# Minibinder variants against an altered inheritance of mitochondria protein-like protein

The target is the altered inheritance of mitochondria protein-like protein from Hypocreales.

Target sequence: MRRFYSSDAESSMSPTESEIASSLSSHDALRPISSVLVKDVSGGCGSMYAIDVASAQFKGKGLLAQQRLVTKALGDRVKEWHGVQIRTSVPEDA

Starting binder sequence: QHNHNYTEKMKNYPPETPEQFKADEILKELHYRFLDAESKKEMKKLYKKAKKIAKKYDVYKVFIMIEDDYERLQQ

The two are predicted to dock like this:
Amino acid sequence: MRRFYSSDAESSMSPTESEIASSLSSHDALRPISSVLVKDVSGGCGSMYAIDVASAQFKGKGLLAQQRLVTKALGDRVKEWHGVQIRTSVPEDA
Amino acid sequence: QHNHNYTEKMKNYPPETPEQFKADEILKELHYRFLDAESKKEMKKLYKKAKKIAKKYDVYKVFIMIEDDYERLQQ
Repeated sequence: MRRFYSSDAESSMSPTESEIASSLSSHDALRPISSVLVKDVSGGCGSMYAIDVASAQFKGKGLLAQQRLVTKALGDRVKEWHGVQIRTSVPEDA
Repeated sequence: QHNHNYTEKMKNYPPETPEQFKADEILKELHYRFLDAESKKEMKKLYKKAKKIAKKYDVYKVFIMIEDDYERLQQ
């Protein structure tokens, strides 16, 4: 049996993508998170990301405020990227 | 479908000249400031500045991301 146990979820995200997702999920400004997805859209170069975050903390906030919460949670790493697309949503099951 | 963003029309134009390379670096900085903006007024200023730079130097990759977000966040 080769790597069956570790590849299911992590094969869809790289170590870097997973680190970013974990940082967002644990951030006080975004907790509790219903979902987070981080995808390197630069072909594996680590220079452009698409990030989707669903958080109850977005409820009652406009889209700018929602995006700004994510940008602040990302911190200095955003400065190193060529670009990032941030999409936010309010969980409907709240 | 013509309502895609401008990616297909503008193609991926990586910087080739010193001027284009410099413009691309400015656009990266404007994109960061756009993401950190505190108001729609500030976003509009940054969008307009980014548009001028992209058009002047024919370097659109980062600008397309800024424009897509700007249009979406106008709701």

All structures here, and all judgments of whether a change strengthens, weakens or preserves binding, are computed rather than measured.

## Histidine 31 to alanine, leucine 35 to lysine, arginine 72 to valine

From what the model says, these three changes together likely diminish binding. In the starting design, which is the first baseline, the binder's His31 and Leu35 rest against target Val84, with His31 also hydrogen bonding to its backbone, while Arg72 lies against target Arg87. The variant cannot be placed reliably on the target, so no single change can be blamed.

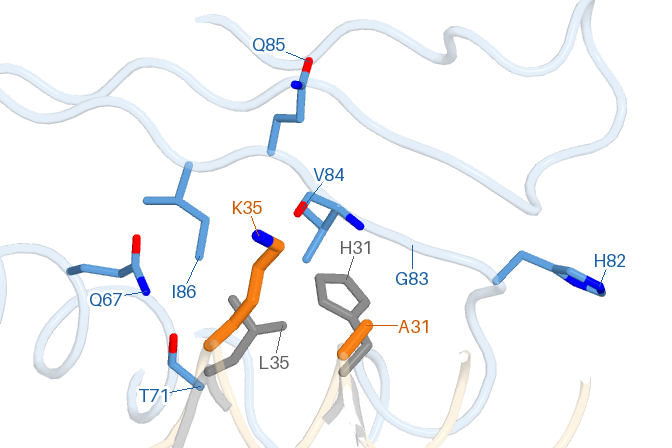
Leucine 35 to lysine and histidine 31 to alanine, overlaid on the baseline pose, with old side chains gray, new ones orange, and target residues such as Gly83 and Val84 blue. Here and below, any dashes link polar atoms that lie close in one sampled model; the discussion ignores those that don't recur across predictions.

## Valine 62 to glycine

The binder is modified by changing valine 62 to glycine, and its predicted affinity holds steady. Val62, in the binder's fourth helix, only grazes target His82, so there is probably little to lose. Glycine makes no lasting contact, and binder Tyr32 slips away from target Val78. The baseline stays.

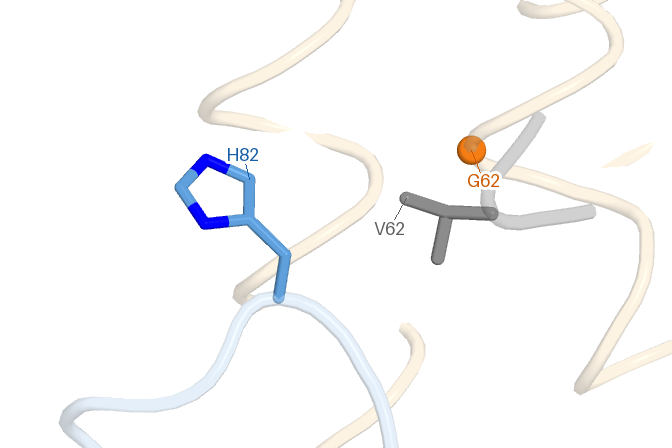
Valine 62 to glycine, beside target His82.

## Methionine 65 to lysine

Against the target, the methionine 65 to lysine variant is predicted to perform worse than the baseline. Binder Met65 lies across target Met48, Gly83, Val84 and Gln85. No dependable complex emerges with lysine, plausibly because this largely nonpolar strand surface offers nothing to offset a buried charge. The change is dropped.

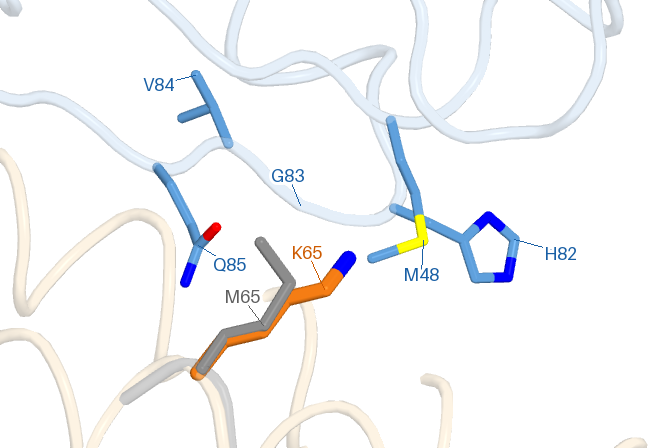
Methionine 65 to lysine, overlaid on the baseline pose near target Met48, Val84 and Gln85.

## Glutamate 38 to lysine, methionine 65 to isoleucine, aspartate 68 to lysine

The modelled interaction made by this variant loses strength against the baseline, which is retained. Binder Glu38 and Asp68 form salt bridges with target Arg68 and Arg87, respectively. Lysines could turn that attraction into repulsion, and branched isoleucine may fit the target's strands less well than methionine. The variant's placement is uncertain, so these remain inferences.

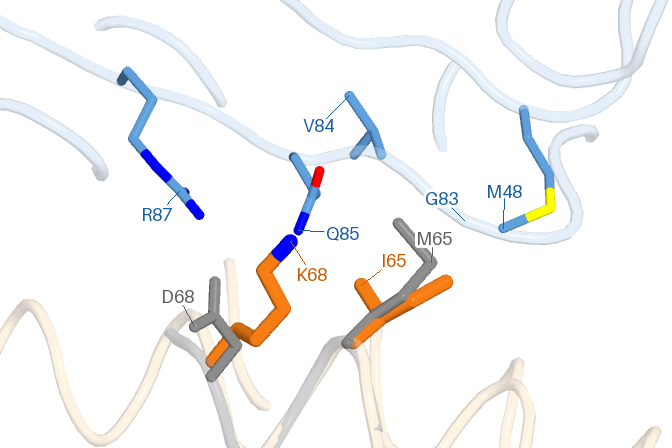
Methionine 65 to isoleucine and aspartate 68 to lysine, overlaid on the baseline pose near target Met48, Gln85 and Arg87.

## Leucine 35 to methionine

With leucine 35 changed to methionine, the binder is expected to match the baseline. Leu35, in the binder's second helix, touches target Val84, and the longer methionine also reaches Gln67 and Ile86. The wider contact brings no evident benefit, and leucine stays.

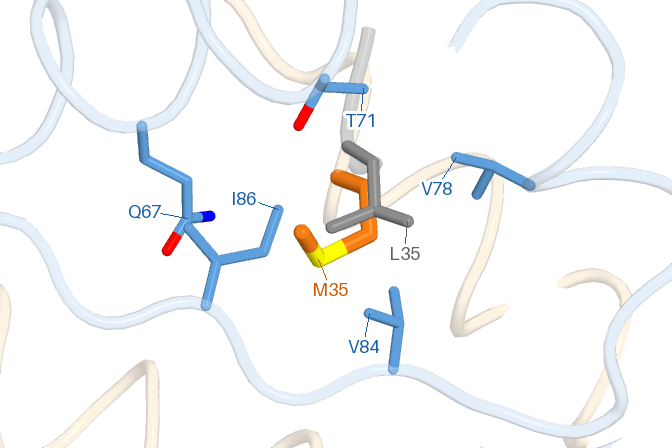
Leucine 35 to methionine, among target Gln67, Val84 and Ile86.

## Alanine 37 to tryptophan

According to the model, alanine 37 to tryptophan likely weakens binding. Ala37 sits in a binder loop, just brushing target Leu64 and Arg68. There may be no room for an indole ring here, although the variant has no trustworthy pose to confirm it. Alanine is kept.

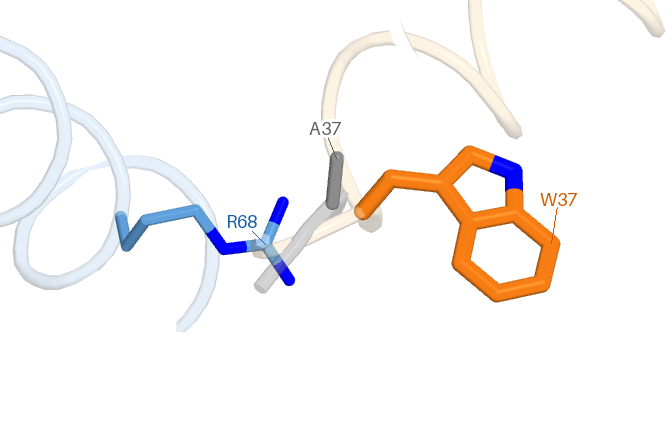
Alanine 37 to tryptophan, next to target Arg68.

## Phenylalanine 34 to leucine

Changing phenylalanine 34 to leucine leaves the computed affinity about level. Binder Phe34 only skims target Gln67, and leucine has no steady partner. Elsewhere, binder Val62 settles against target His82 and binder Leu73 against target Gln67, while binder His31 leaves target Gly83. Side chain 34 appears peripheral, and the baseline is unchanged.

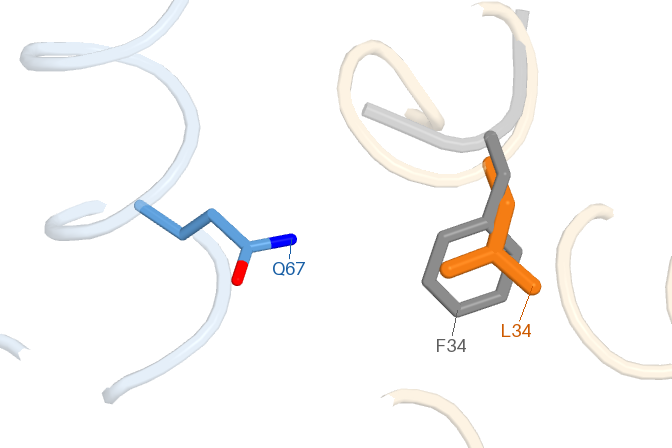
Phenylalanine 34 to leucine, near target Gln67.

## Tyrosine 32 to glutamine, leucine 35 to histidine, leucine 73 to tyrosine

This variant is predicted to perform worse against the target than the baseline and is set aside. In the baseline, binder Tyr32 covers target Val78 and Lys79, Leu35 meets target Val84, and Leu73 meets target Leu63. Reshaping all these contacts with more polar groups may loosen the packing, but the model finds no convincing arrangement that would show how.

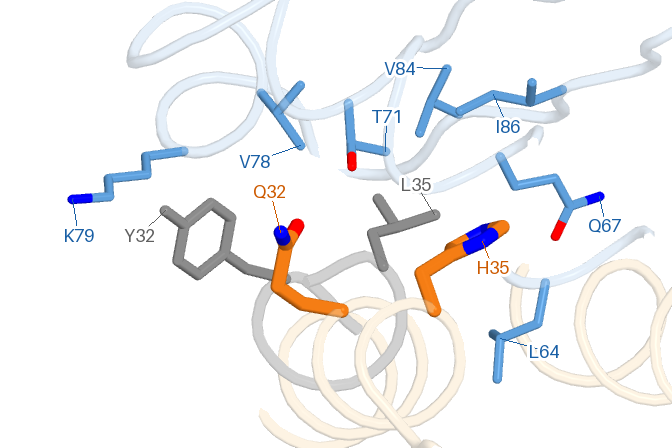
Leucine 35 to histidine and tyrosine 32 to glutamine, with target Val78, Lys79 and Val84.

## Tyrosine 32 to phenylalanine, leucine 35 to serine, lysine 61 to glutamine

The predicted interaction of this variant is weaker than that of the baseline, which stands. Phenylalanine keeps the ring that faces target Val78 and Lys79, serine shortens the side chain facing target Val84, and glutamine replaces a lysine resting on target Met48. With the bound position unresolved, the contacts cannot say which change matters.

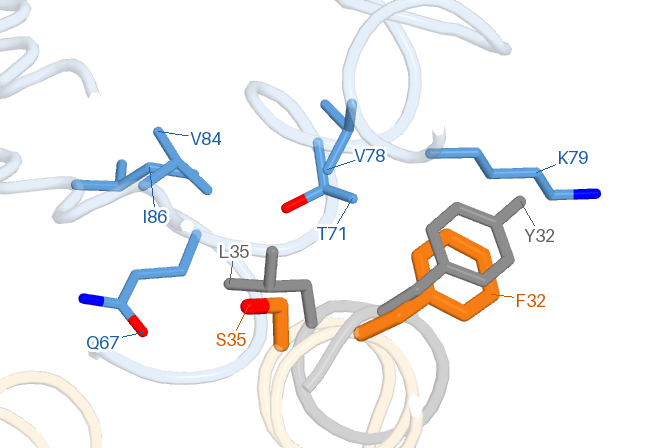
Leucine 35 to serine and tyrosine 32 to phenylalanine, with target Val78, Lys79 and Val84.

## Arginine 72 to phenylalanine

With arginine 72 changed to phenylalanine, the binder matches the baseline in the predictions. The ring removes a positive charge beside target Arg87, stays in contact with that residue and reaches target Leu63. Meanwhile, binder Asp36 loses its salt bridge and backbone hydrogen bond to target Arg68, which bonds to the backbone of binder Leu35 instead. Gains and losses may cancel, and the baseline stays.

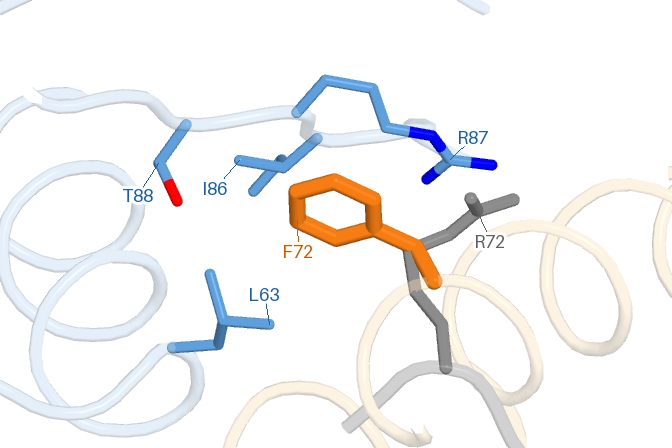
Arginine 72 to phenylalanine, beside target Leu63 and Arg87.

## Aspartate 36 to phenylalanine

From what the model says, aspartate 36 to phenylalanine likely enhances binding. Asp36, at the end of the binder's second helix, holds target Arg68 through a salt bridge and a backbone hydrogen bond. Phenylalanine gives these up and lies against target Thr71. Covering this helix surface is probably worth more than an ion pair that competes with water. The variant becomes the baseline.

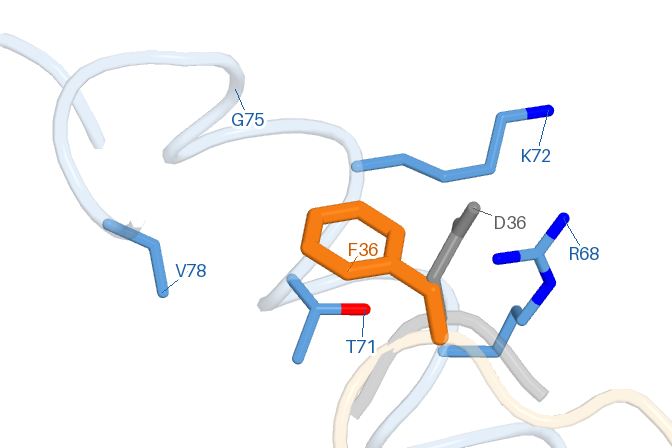
Aspartate 36 to phenylalanine, with target Arg68, Thr71, Lys72 and Val78.

## Lysine 28 to isoleucine

The binder is modified by changing lysine 28 to isoleucine, and its predicted affinity rises. From the binder's second helix, both residues lean on target His82, so the contacts alone do not explain the gain. A compact nonpolar side chain may suit the histidine ring better than a flexible, charged one. Ile28 joins Phe36 in the baseline.

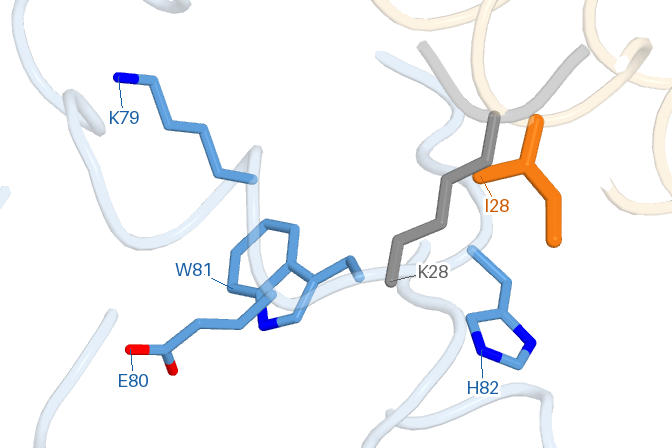
Lysine 28 to isoleucine, near target Trp81 and His82.

## Arginine 72 to phenylalanine, alongside Ile28 and Phe36

Against the target, the arginine 72 to phenylalanine variant is predicted to perform on par with the updated baseline and is not adopted. Binder Arg72 now hydrogen bonds to target Gln67 and the Ile86 backbone. Phenylalanine sacrifices those bonds, but relieves the like-charge pairing with target Arg87 and reaches target Leu63. The backbones of binder Phe34 and Leu35 also bond to target Arg68, and binder Glu38 forms a salt bridge with target Lys72. The trade appears even.

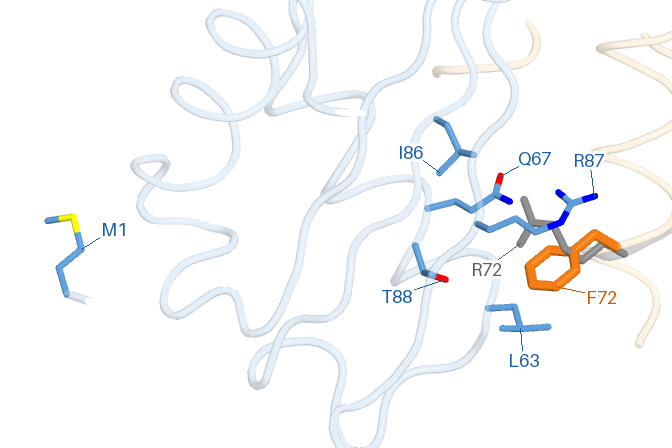
Arginine 72 to phenylalanine, among target Leu63, Gln67, Ile86 and Arg87.

## Isoleucine 28 to asparagine

The modelled interaction made by the isoleucine 28 to asparagine variant loses strength against the baseline. Asparagine still touches target His82, as lysine does. Since both rank below isoleucine, the nonpolar character of the contact seems to be what counts. Ile28 is kept.

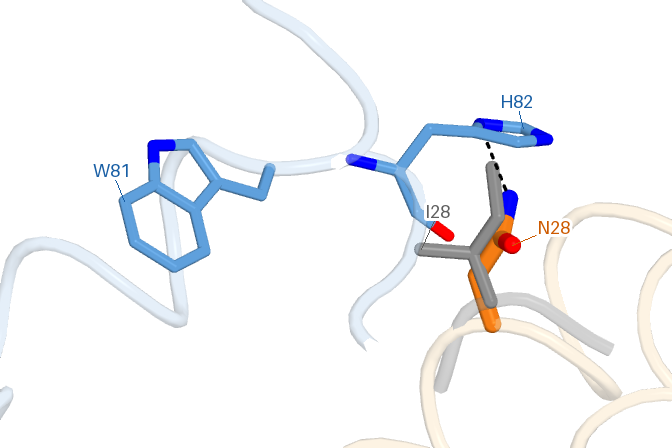
Isoleucine 28 to asparagine, near target Trp81 and His82.

## Leucine 73 to glutamate

With leucine 73 changed to glutamate, the binder is expected to underperform the baseline. Leu73, near the end of the binder's fourth helix, nestles against target Leu63 and Leu64. Glutamate instead hydrogen bonds to the Leu64 backbone, which probably cannot repay the lost packing and the cost of a charge beside leucines. Leucine stays.

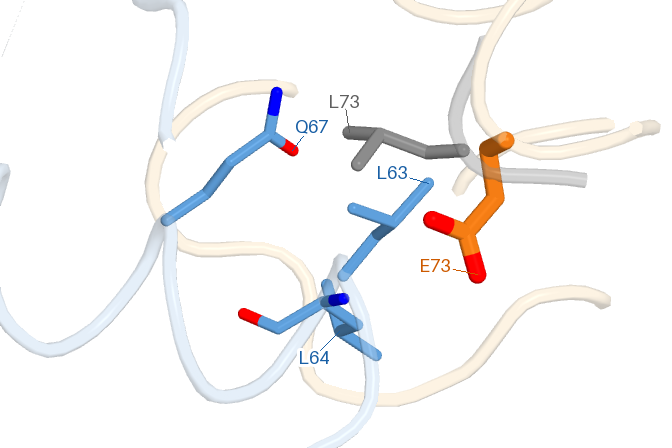
Leucine 73 to glutamate, with target Leu63, Leu64 and Gln67.

## Methionine 43 to threonine, aspartate 69 to asparagine, arginine 72 to phenylalanine

The model indicates that these three changes likely enhance binding by a large margin, and all enter the baseline. Binder Asp69 pairs with target Gln67 and Arg87, whereas Asn69 hydrogen bonds to the backbone of target Val84 and Ile86. An amide both donates and accepts hydrogen bonds, which suits an exposed strand edge.

Binder Phe72 exchanges arginine's hydrogen bonds for packing across target Leu63, Arg87 and Thr88. In the binder's third helix, Met43 rests on target Leu64, while Thr43 only grazes Leu64 and Arg68. Binder Asp68 and Leu73 gain packing on target Gln85 and Gln67, respectively. Phe72 alone is neutral, so the gain seems to need at least one of the other changes, but neither is tested separately.

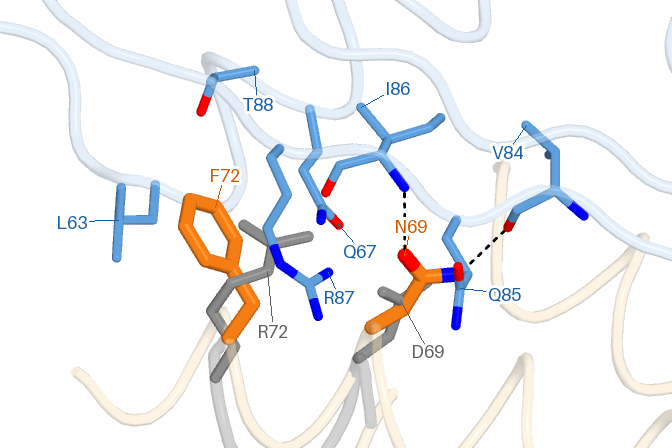
Arginine 72 to phenylalanine and aspartate 69 to asparagine, with target Leu63 and Val84 through Thr88.

## Histidine 31 to arginine

When histidine 31 is changed to arginine, the computed affinity falls. Binder His31 sits on target Gly83 and Val84 and hydrogen bonds to the Val84 backbone. The longer arginine bonds instead to the backbone of target Val78 and Trp81, lying against His82 and Gly83. Histidine's fit against the strand appears preferable, and it is retained.

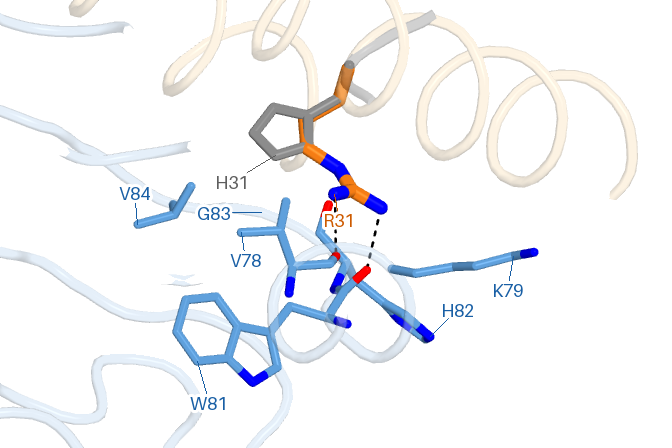
Histidine 31 to arginine, among target Val78, Trp81, His82 and Val84.

## Leucine 35 to aspartate

The leucine 35 to aspartate variant is predicted to perform on par with the baseline, which stays. Aspartate keeps the backbone hydrogen bonds to target Arg68 and Thr71, still touches Thr71, and swaps target Val84 for Val78. Binder His31 shifts its hydrogen bond from the backbone of target Val84 to that of Trp81 and gains contact with His82. A charge may be tolerated because position 35 now works largely through its main chain.

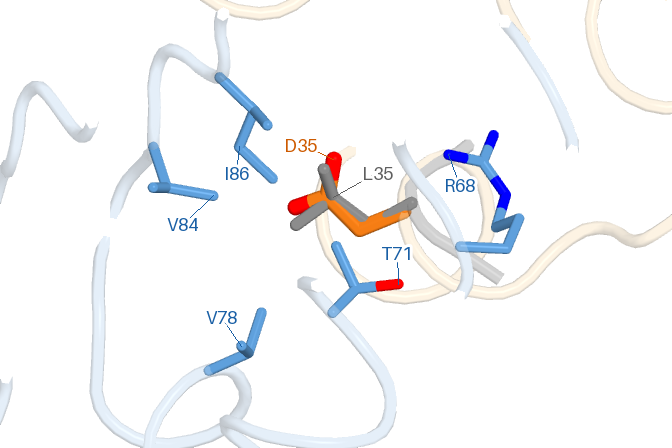
Leucine 35 to aspartate, with target Arg68, Thr71, Val78 and Val84.

## Isoleucine 28 to serine, leucine 35 to glutamate, phenylalanine 36 to valine

The modelled interaction of this variant loses a great deal of strength against the baseline, and the changes are discarded. Binder Ser28 no longer holds target His82. Binder Phe36 covers target Thr71, Lys72 and Val78, whereas Val36 scarcely reaches target Arg68. Binder Glu35 keeps leucine's contacts and adds target Val78 and a salt bridge with Arg68. Lost packing at positions 28 and 36 is a plausible cause, though the effects are not separated.

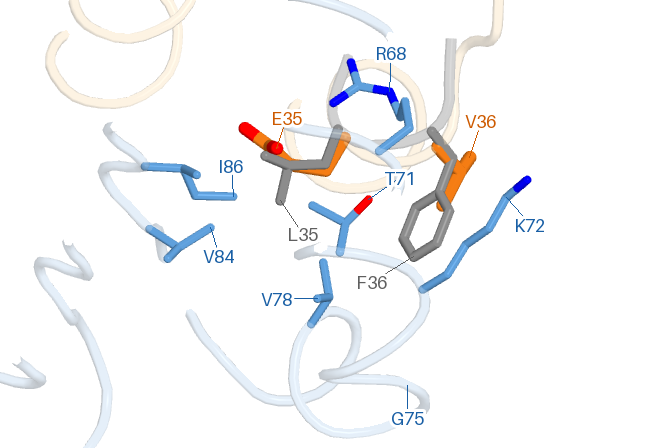
Leucine 35 to glutamate and phenylalanine 36 to valine, with target Arg68, Thr71, Lys72 and Val78.

## The final design and what the target wants

The best design carries lysine 28 to isoleucine, aspartate 36 to phenylalanine, methionine 43 to threonine, aspartate 69 to asparagine and arginine 72 to phenylalanine. It is predicted to bind far better than the starting design, and its interface is modelled with confidence.

Final binder sequence: QHNHNYTEKMKNYPPETPEQFKADEILIELHYRFLFAESKKETKKLYKKAKKIAKKYDVYKVFIMIEDNYEFLQQ

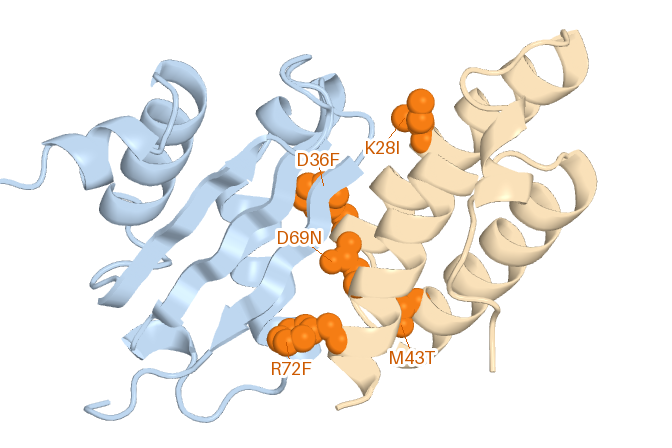
The whole final complex, with the target pale blue, the binder pale orange, and side chains that differ from the start as orange spheres.

On the binder's second helix, the predictions favor a nonpolar residue at 28 against target His82, histidine at 31 against target Gly83 and Val84, and an aromatic ring at 36 over target Thr71, Lys72 and Val78. Binder Tyr32 covers target Val78 and Lys79, but is never varied alone. Positions 34 and 35 tolerate the single changes tried, and in the final design both bond to target Arg68 through their backbone.

On the fourth helix, the predictions favor methionine at 65 over the target's strands and leucine at 73 against target Leu63 and Leu64. They also favor, as a set with Thr43, an amide at 69 for the backbone of target Val84 and Ile86 and a ring at 72 between target Leu63 and Arg87.

The predictions disfavor polar residues at 28, arginine at 31, tryptophan at 37, lysine at 65 and glutamate at 73, and the variant that points lysines at the target's arginines also ranks lower. Overall, they favor well-fitted nonpolar packing and backbone hydrogen bonds, even at the cost of salt bridges.